The binder in this run covered a patch of strands and loops on a FeoA family protein from the Terrabacteria group. That surface mixes greasy side chains with polar ones, and the starting design, a 93-residue minibinder, met it with two helices and two strands.

Target: MEASAKPLAISLYNMRPGEKGIVAYFNTKDEAIIKKLMAMGVIPGLPIVLEQRFPSFIIKVGRTRAAIDQDIAKTIYVRLTTGK

Starting binder: SEEERELERLFREIFDVKPVPLEGGDTDYRFRLKSKKARRLARRHKRRLRRMMRRMKRRNERLLGRPVRFVADPEEVDEEDRELLEELFRDIN

In silico complex, binder last:
């Protein structure tokens, strides 16, 4: 078995507060969702931090924070750069 | 703490919560009661839940940098649930 140099992407929904990584891809074909995410700075290749899961997901992208519902969080896949 | 985790589990059993961004950048959190059992639990634990809601509102306003308001979901809350939710939110918003 060859070892992979790339970490696996996980859904943002399964991240813990304080974890950060690089946006990998969106698990949805809904263009309205994709456009909303990209407009807020959630773009493949760019950094993202999960700051809160409860009562809603709060993410940090760039210098801004946004609350997103869990269904949106499930569509965002992230390669973790710091595990906690 | 263990007490906080227990209260979060209770909260999740009682409420379904969705954030809704508003024009201007503020955020509404829309609440629904999950069941008739949730209604009974919310009444039984009202004081603890209200204290938790007050802390959540303050924390989320700090994180988001904008006002947060807790509201009953206008689409899926029956009148009894709406009245209970509004009672729970009294003096929090």
């Amino acid at each position: 078995m060859e070892a992979s140099a790339k970490p696996l992407a996980i859904s943002l929904y399964n991240m813990r507060p304080g974890e950060k990584g690089i946006v990998a891809y969106f698990n949805t074909k809904d263009e309205a969702i994709i456009k909303k995410l990209m407009a807020m700075g959630v773009i493949p290749g760019l950094p993202i931090v999960l700051e809160q899961r409860f009562p809603s997901f709060i993410i940090k992208v760039g210098r801004t924070r946004a609350a997103i519902d869990q269904d949106i969080a499930k569509t965002i896949y992230v390669r973790l750069t710091t595990g906690k | 703490s263990e007490e906080e985790r227990e209260l979060e589990r209770l909260f999740r059993e009682i409420f379904d919560v969705k954030p809704v961004p508003l024009e201007g950048g503020d955020t509404d959190y829309r609440f629904r009661l999950k069941s008739k059992k949730a209604r009974r639990l919310a009444r039984r634990h009202k004081r603890r839940l209200r204290r938790m809601m007050r802390r959540m509102k303050r924390r989320n306003e700090r994180l988001l940098g904008r006002p947060v308001r807790f509201v009953a979901d206008p689409e899926e809350v029956d009148e009894e649930d709406r009245e209970l939710l509004e009672e729970l939110f009294r003096d929090i918003n």

All structures and outcomes here were computed rather than measured, with changes in binding reflecting a model's assessment of each interface. Every trial mutated the best binder so far, called the parent.

## Trial 1: E8K

E8K made no real difference to predicted binding. In the binder's first helix, Glu8 packed against the target's Phe54, and lysine did the same. Both offer a ring a stretch of hydrocarbon, which may have mattered more than charge. Glu8 stayed.

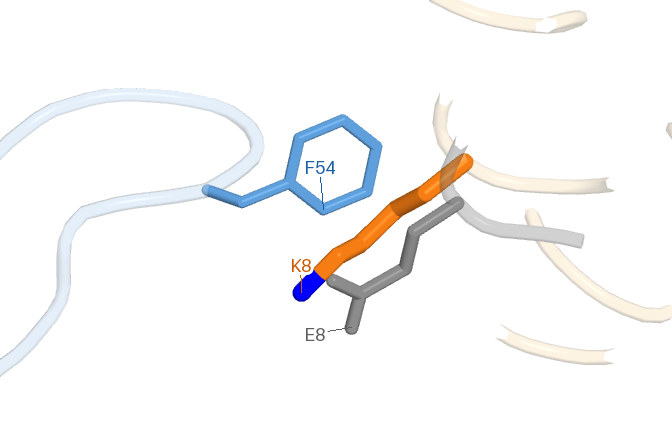
E8K beside the target's Phe54, with the old side chain gray, the new one orange and the target blue. Throughout, dashed lines are the polar contacts of just the one model drawn; a bond that most other predictions lack is treated as absent in the text.

## Trial 2: Y29Q/L64I

The Y29Q/L64I variant was predicted to bind far worse than the parent. Tyr29, on the second strand, had rested against the target's Pro55, Ser56 and Ala67 and hydrogen-bonded to Ser56. Leu64, in the second helix, had covered target residues Ile58, Arg65, Ala66 and Ala67. The variant could not be docked with confidence, leaving its contacts unknown, and it was dropped.

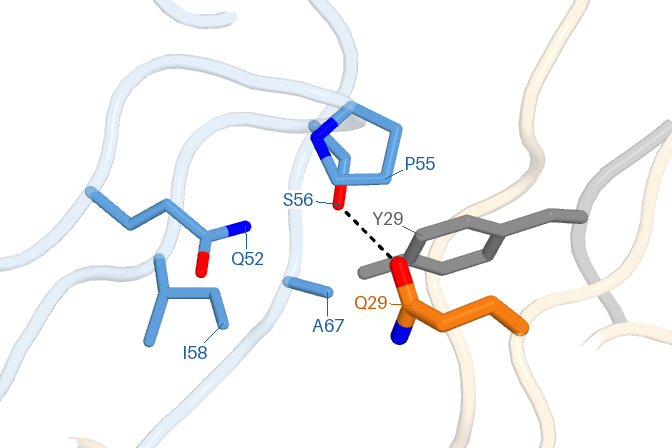
Y29Q with target residues Gln52, Pro55, Ser56, Ile58 and Ala67.

## Trial 3: R59K

R59K left the modelled interface about as good as the parent's. Arg59, in the second helix, had hydrogen-bonded to the target's Gln52, which the shorter lysine only grazed. That bond appeared dispensable, but with nothing gained, arginine remained.

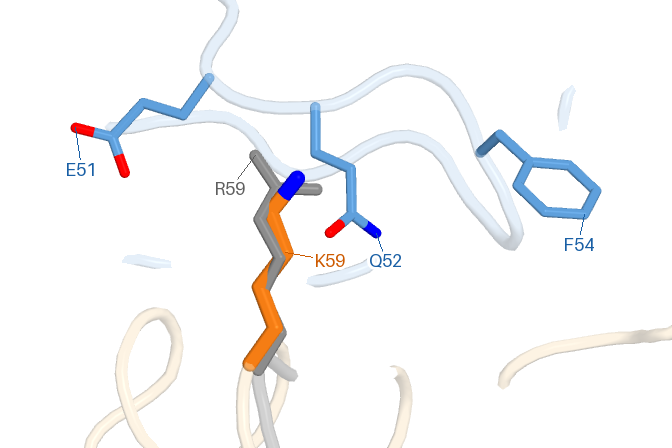
R59K with target residues Glu51, Gln52 and Phe54.

## Trial 4: M52Y

M52Y weakened predicted binding and was discarded. The binder's Met52 lay against the target's Phe54 from the second helix, and so did tyrosine. The contacts don't explain the loss, though a rigid ring may fit less easily than flexible methionine.

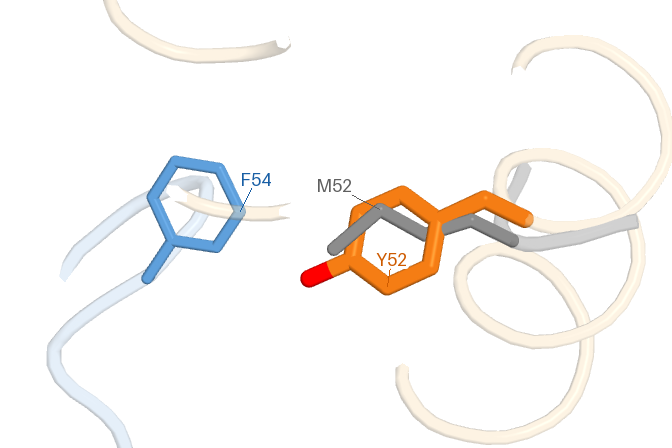
M52Y beside the target's Phe54.

## Trial 5: Y29L/R59Q

Y29L/R59Q gave a worse predicted binder than the parent and was set aside. Leucine, lacking tyrosine's reach and hydroxyl, only brushed the target's Pro55 and Ser56, while Gln59 made no lasting contact. Since lysine had been tolerated at 59, losing Tyr29 was the likelier cause, although this pair could not establish that.

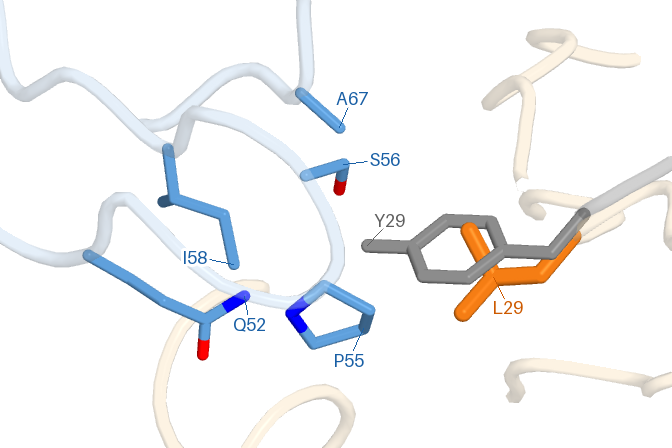
Y29L with target residues Gln52, Pro55, Ser56, Ile58 and Ala67.

## Trial 6: P19A/R59K

The computed interface for P19A/R59K fell short of the parent's. Pro19, on the first strand, had nestled against the target's Ser56, Ala67, Ile68 and Asp69, where alanine made only glancing contact. Lys59 again skimmed Gln52. Because R59K alone was neutral, the lost packing at 19 probably did the damage. The parent stood.

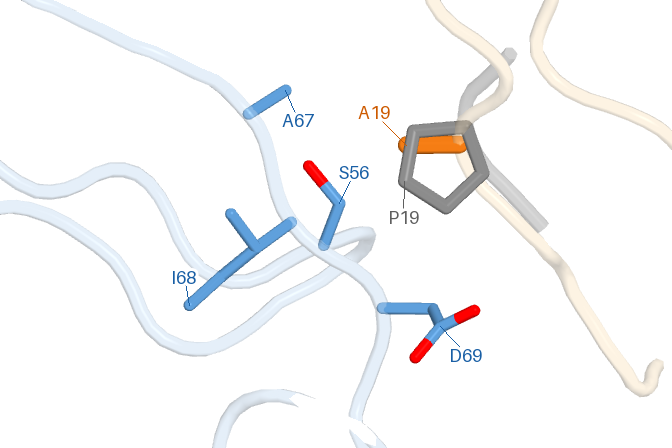
P19A with target residues Ser56, Ala67, Ile68 and Asp69.

## Trial 7: F11W/R59H

F11W/R59H left predicted binding essentially unchanged. Phe11, in the first helix, touched the target's Phe54, and the larger tryptophan reached Pro55 too. The binder's Asn60 also met target Ile58. However, His59 lost the hydrogen bond to Gln52, and binder Arg12 came near the target's like-charged Arg53. Gains and losses may have cancelled, and neither mutation was kept.

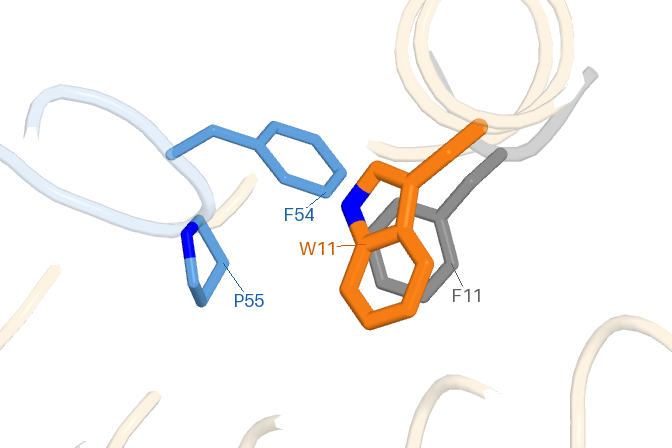
F11W with target residues Phe54 and Pro55.

## Trial 8: N60D/L63I

N60D/L63I was predicted to bind better than the parent, and replaced it. Both positions lie in the second helix. Asp60 kept asparagine's hydrogen bond to the target's Gln52 and added packing against Ile58. Leu63 had touched both residues, whereas isoleucine touched only Ile58. A carboxylate is a good acceptor for glutamine's amide, and isoleucine suits a greasy neighbor, but their contributions could not be separated.

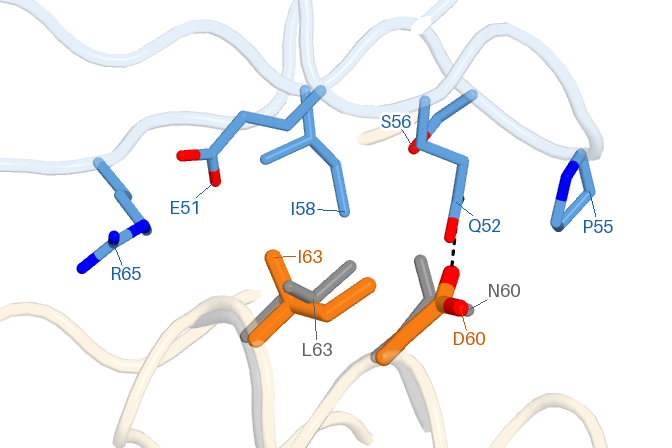
N60D/L63I with target residues Glu51, Gln52, Pro55, Ser56, Ile58 and Arg65.

## Trial 9: M56I

M56I improved on the parent's modelled interface and was carried forward. Like methionine, isoleucine packed from the second helix against the target's Phe54 and Pro55, and binder Val17 now reached Pro55 as well. Arg59 and Asp60 lost their hydrogen bonds to target Gln52, though Arg59 still leaned on it, and Leu64 left target Ala67. A compact, branched side chain may have fitted the two rings snugly enough to outweigh those losses.

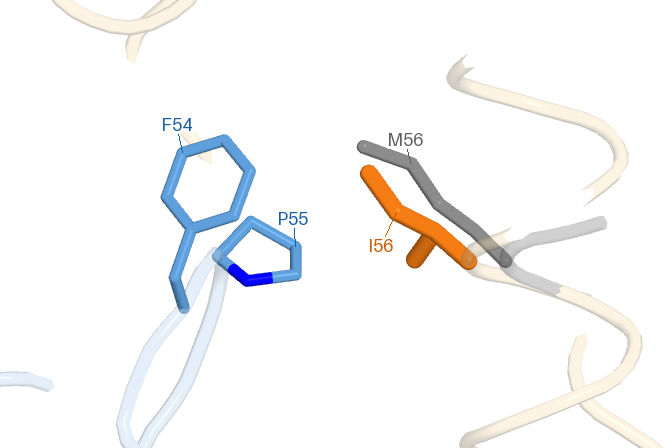
M56I with target residues Phe54 and Pro55.

## Trial 10: E8F/P19I

E8F/P19I made predicted binding weaker and was rejected. Phe8 still met the target's Phe54, and Ile19 kept proline's partners. The hydrogen bonds to target Gln52 and Leu64's contact with Ala67 returned, but binder Ile56 lost Phe54 and Val17 lost Pro55. Added bulk may have disturbed that packing, though neither mutation could be singled out.

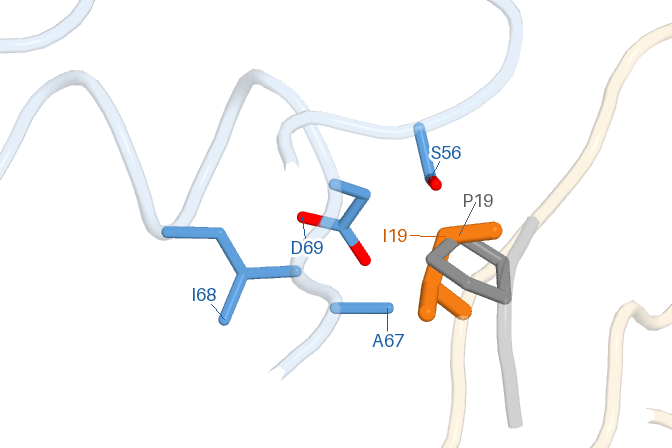
P19I with target residues Ser56, Ala67, Ile68 and Asp69.

## Trial 11: F11L/L64M

The F11L/L64M variant was about as good a predicted binder as the parent, which stayed. Leu11 still touched the target's Phe54, and Met64 traded Arg65 for Ala67 while holding Ile58 and Ala66. Binder Glu8 gained a salt bridge to target Arg53 and binder Arg5 met target Arg16, but Met52 slipped off Phe54. Both sites seemed to accept another hydrophobic residue.

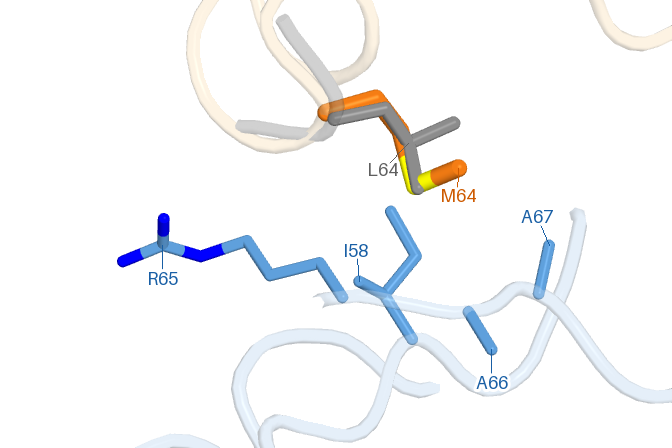
L64M with target residues Ile58, Arg65, Ala66 and Ala67.

## Trial 12: P19V

With P19V, the computed interface roughly matched the parent's. Valine kept proline's packing and added a backbone hydrogen bond to the target's Asp69, plausibly because it has the amide hydrogen proline lacks. Binder Phe11 replaced Val17 against target Pro55, and Arg59 and Asp60 bonded to Gln52 again. These changes brought no net gain, so Pro19 remained.

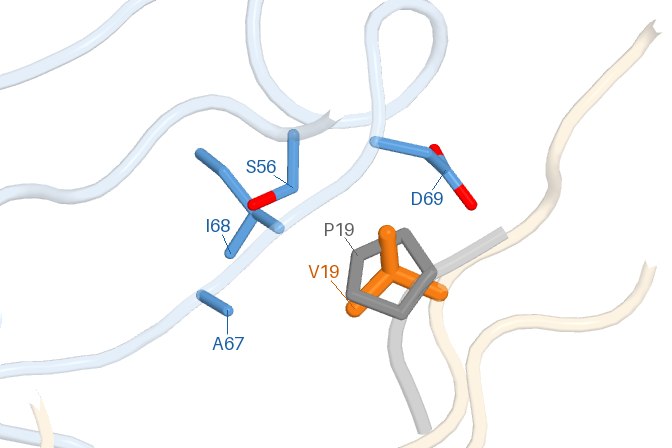
P19V with target residues Ser56, Ala67, Ile68 and Asp69.

## Trial 13: R12L/L64I

R12L/L64I made little difference to predicted binding and was not kept. In the first helix, Leu12 preserved arginine's contact with the target's Phe54 while removing a positive charge near Arg53. Ile64 held only target Ile58, and Tyr29 lost its hydrogen bond to Ser56. Tolerance of L64I here suggested that Y29Q drove the loss in trial 2, albeit in a different parent.

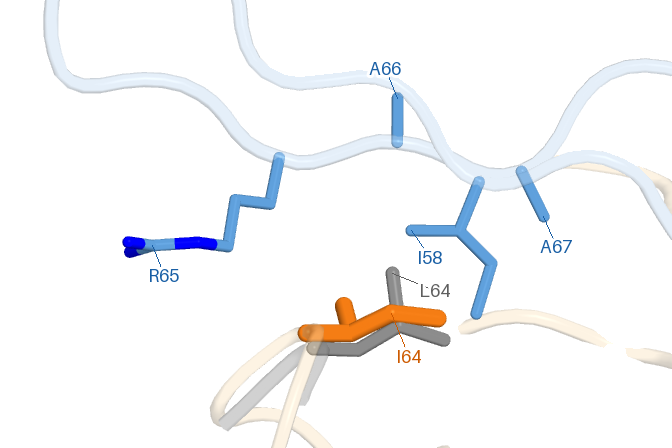
L64I with target residues Ile58, Arg65, Ala66 and Ala67.

## Trial 14: T27I/L64P

T27I/L64P was predicted to bind far worse than the parent and was discarded. Thr27, on the second strand, had grazed the target's Ala67, and Leu64 had covered Ile58, Arg65 and Ala66. Neither replacement held any steady contact. The binder shifted: Arg12 gained a hydrogen bond to the target's Arg53 backbone, but Pro19 left Ile68 and Asp69, and Tyr29 lost its bond to Ser56. Proline disrupts helices, making it the likelier, though unproven, cause.

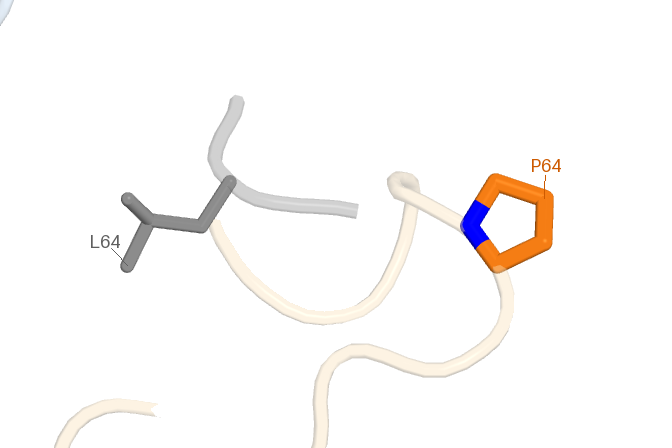
L64P, with the old binder laid onto the new pose and no target residue close enough to draw.

## Trial 15: P19V/P21L

P19V/P21L gave a better modelled interface and became the parent. Val19 packed against the target's Ala67, Ile68 and Asp69, leaving Ser56, and again made the backbone bond to Asp69. Further along the strand, Pro21 had lacked a steady partner, while leucine just reached target Met40. Other contacts shifted as in trial 12. Since P19V alone was neutral, P21L apparently made the difference, alone or together with valine. Its faint contact hardly explains why.

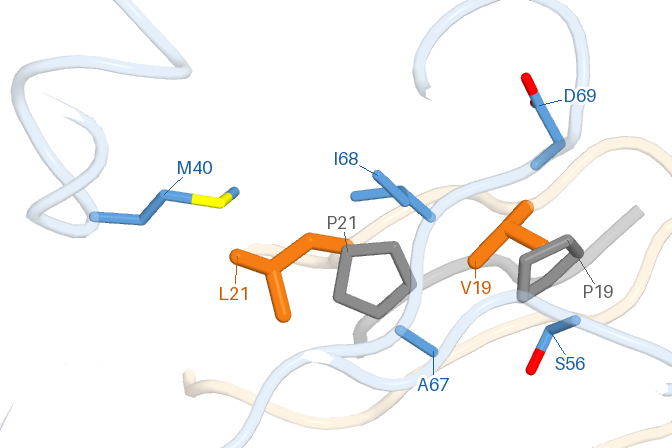
P19V/P21L with target residues Met40, Ser56, Ala67, Ile68 and Asp69.

## Trial 16: Y29N/I63W

Y29N/I63W made predicted binding far weaker and was dropped. Asn29 kept the hydrogen bond to the target's Ser56 but lost tyrosine's packing on Pro55 and Ser56. Trp63 spread beyond target Ile58 to Glu51, Gln52 and Arg65, and Arg59 settled against Gln52. The missing ring at 29 fits the earlier losses there, though tryptophan's bulk may also have hurt.

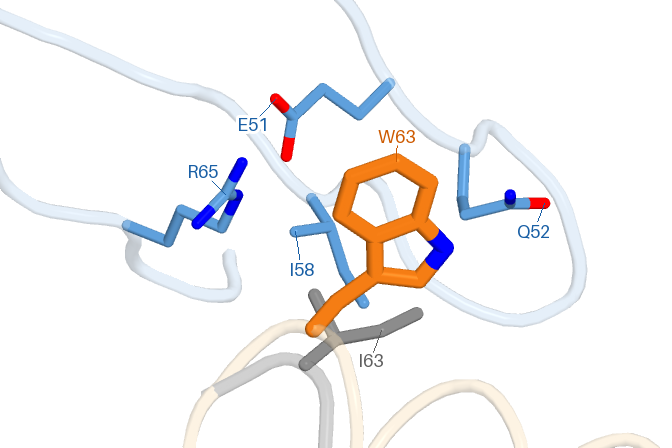
I63W with target residues Glu51, Gln52, Ile58 and Arg65.

## What this target wants

The best design came from trial 15 and carried P19V, P21L, M56I, N60D and L63I. It was predicted to bind far better than the starting design, with a confidently modelled interface.

Final binder: SEEERELERLFREIFDVKVVLLEGGDTDYRFRLKSKKARRLARRHKRRLRRMMRRIKRRDERILGRPVRFVADPEEVDEEDRELLEELFRDIN

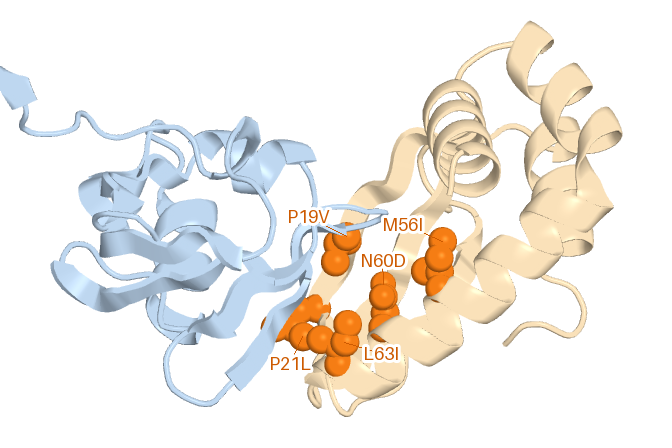
The final complex, with the target pale blue, the binder pale orange and side chains that differ from the start as orange spheres.

The predictions favor surrounding the target's Phe54 and Pro55 with hydrocarbon from binder positions 8, 11, 12, 52 and 56, especially methionine at 52 and isoleucine at 56. They favor Tyr29, which both packs and hydrogen-bonds at target Ser56. Along target Ala67 to Asp69, they prefer a medium-sized residue at 19, best as valine paired with Leu21. Target Ile58 suits aliphatic side chains at 63 and 64, with Asp60 alongside bonding to Gln52, while position 59 is more forgiving.

The same predictions argue against tyrosine at 52 and, from paired mutations only, against replacing Tyr29, shrinking 19 to alanine, combining Phe8 with Ile19, or putting proline at 64.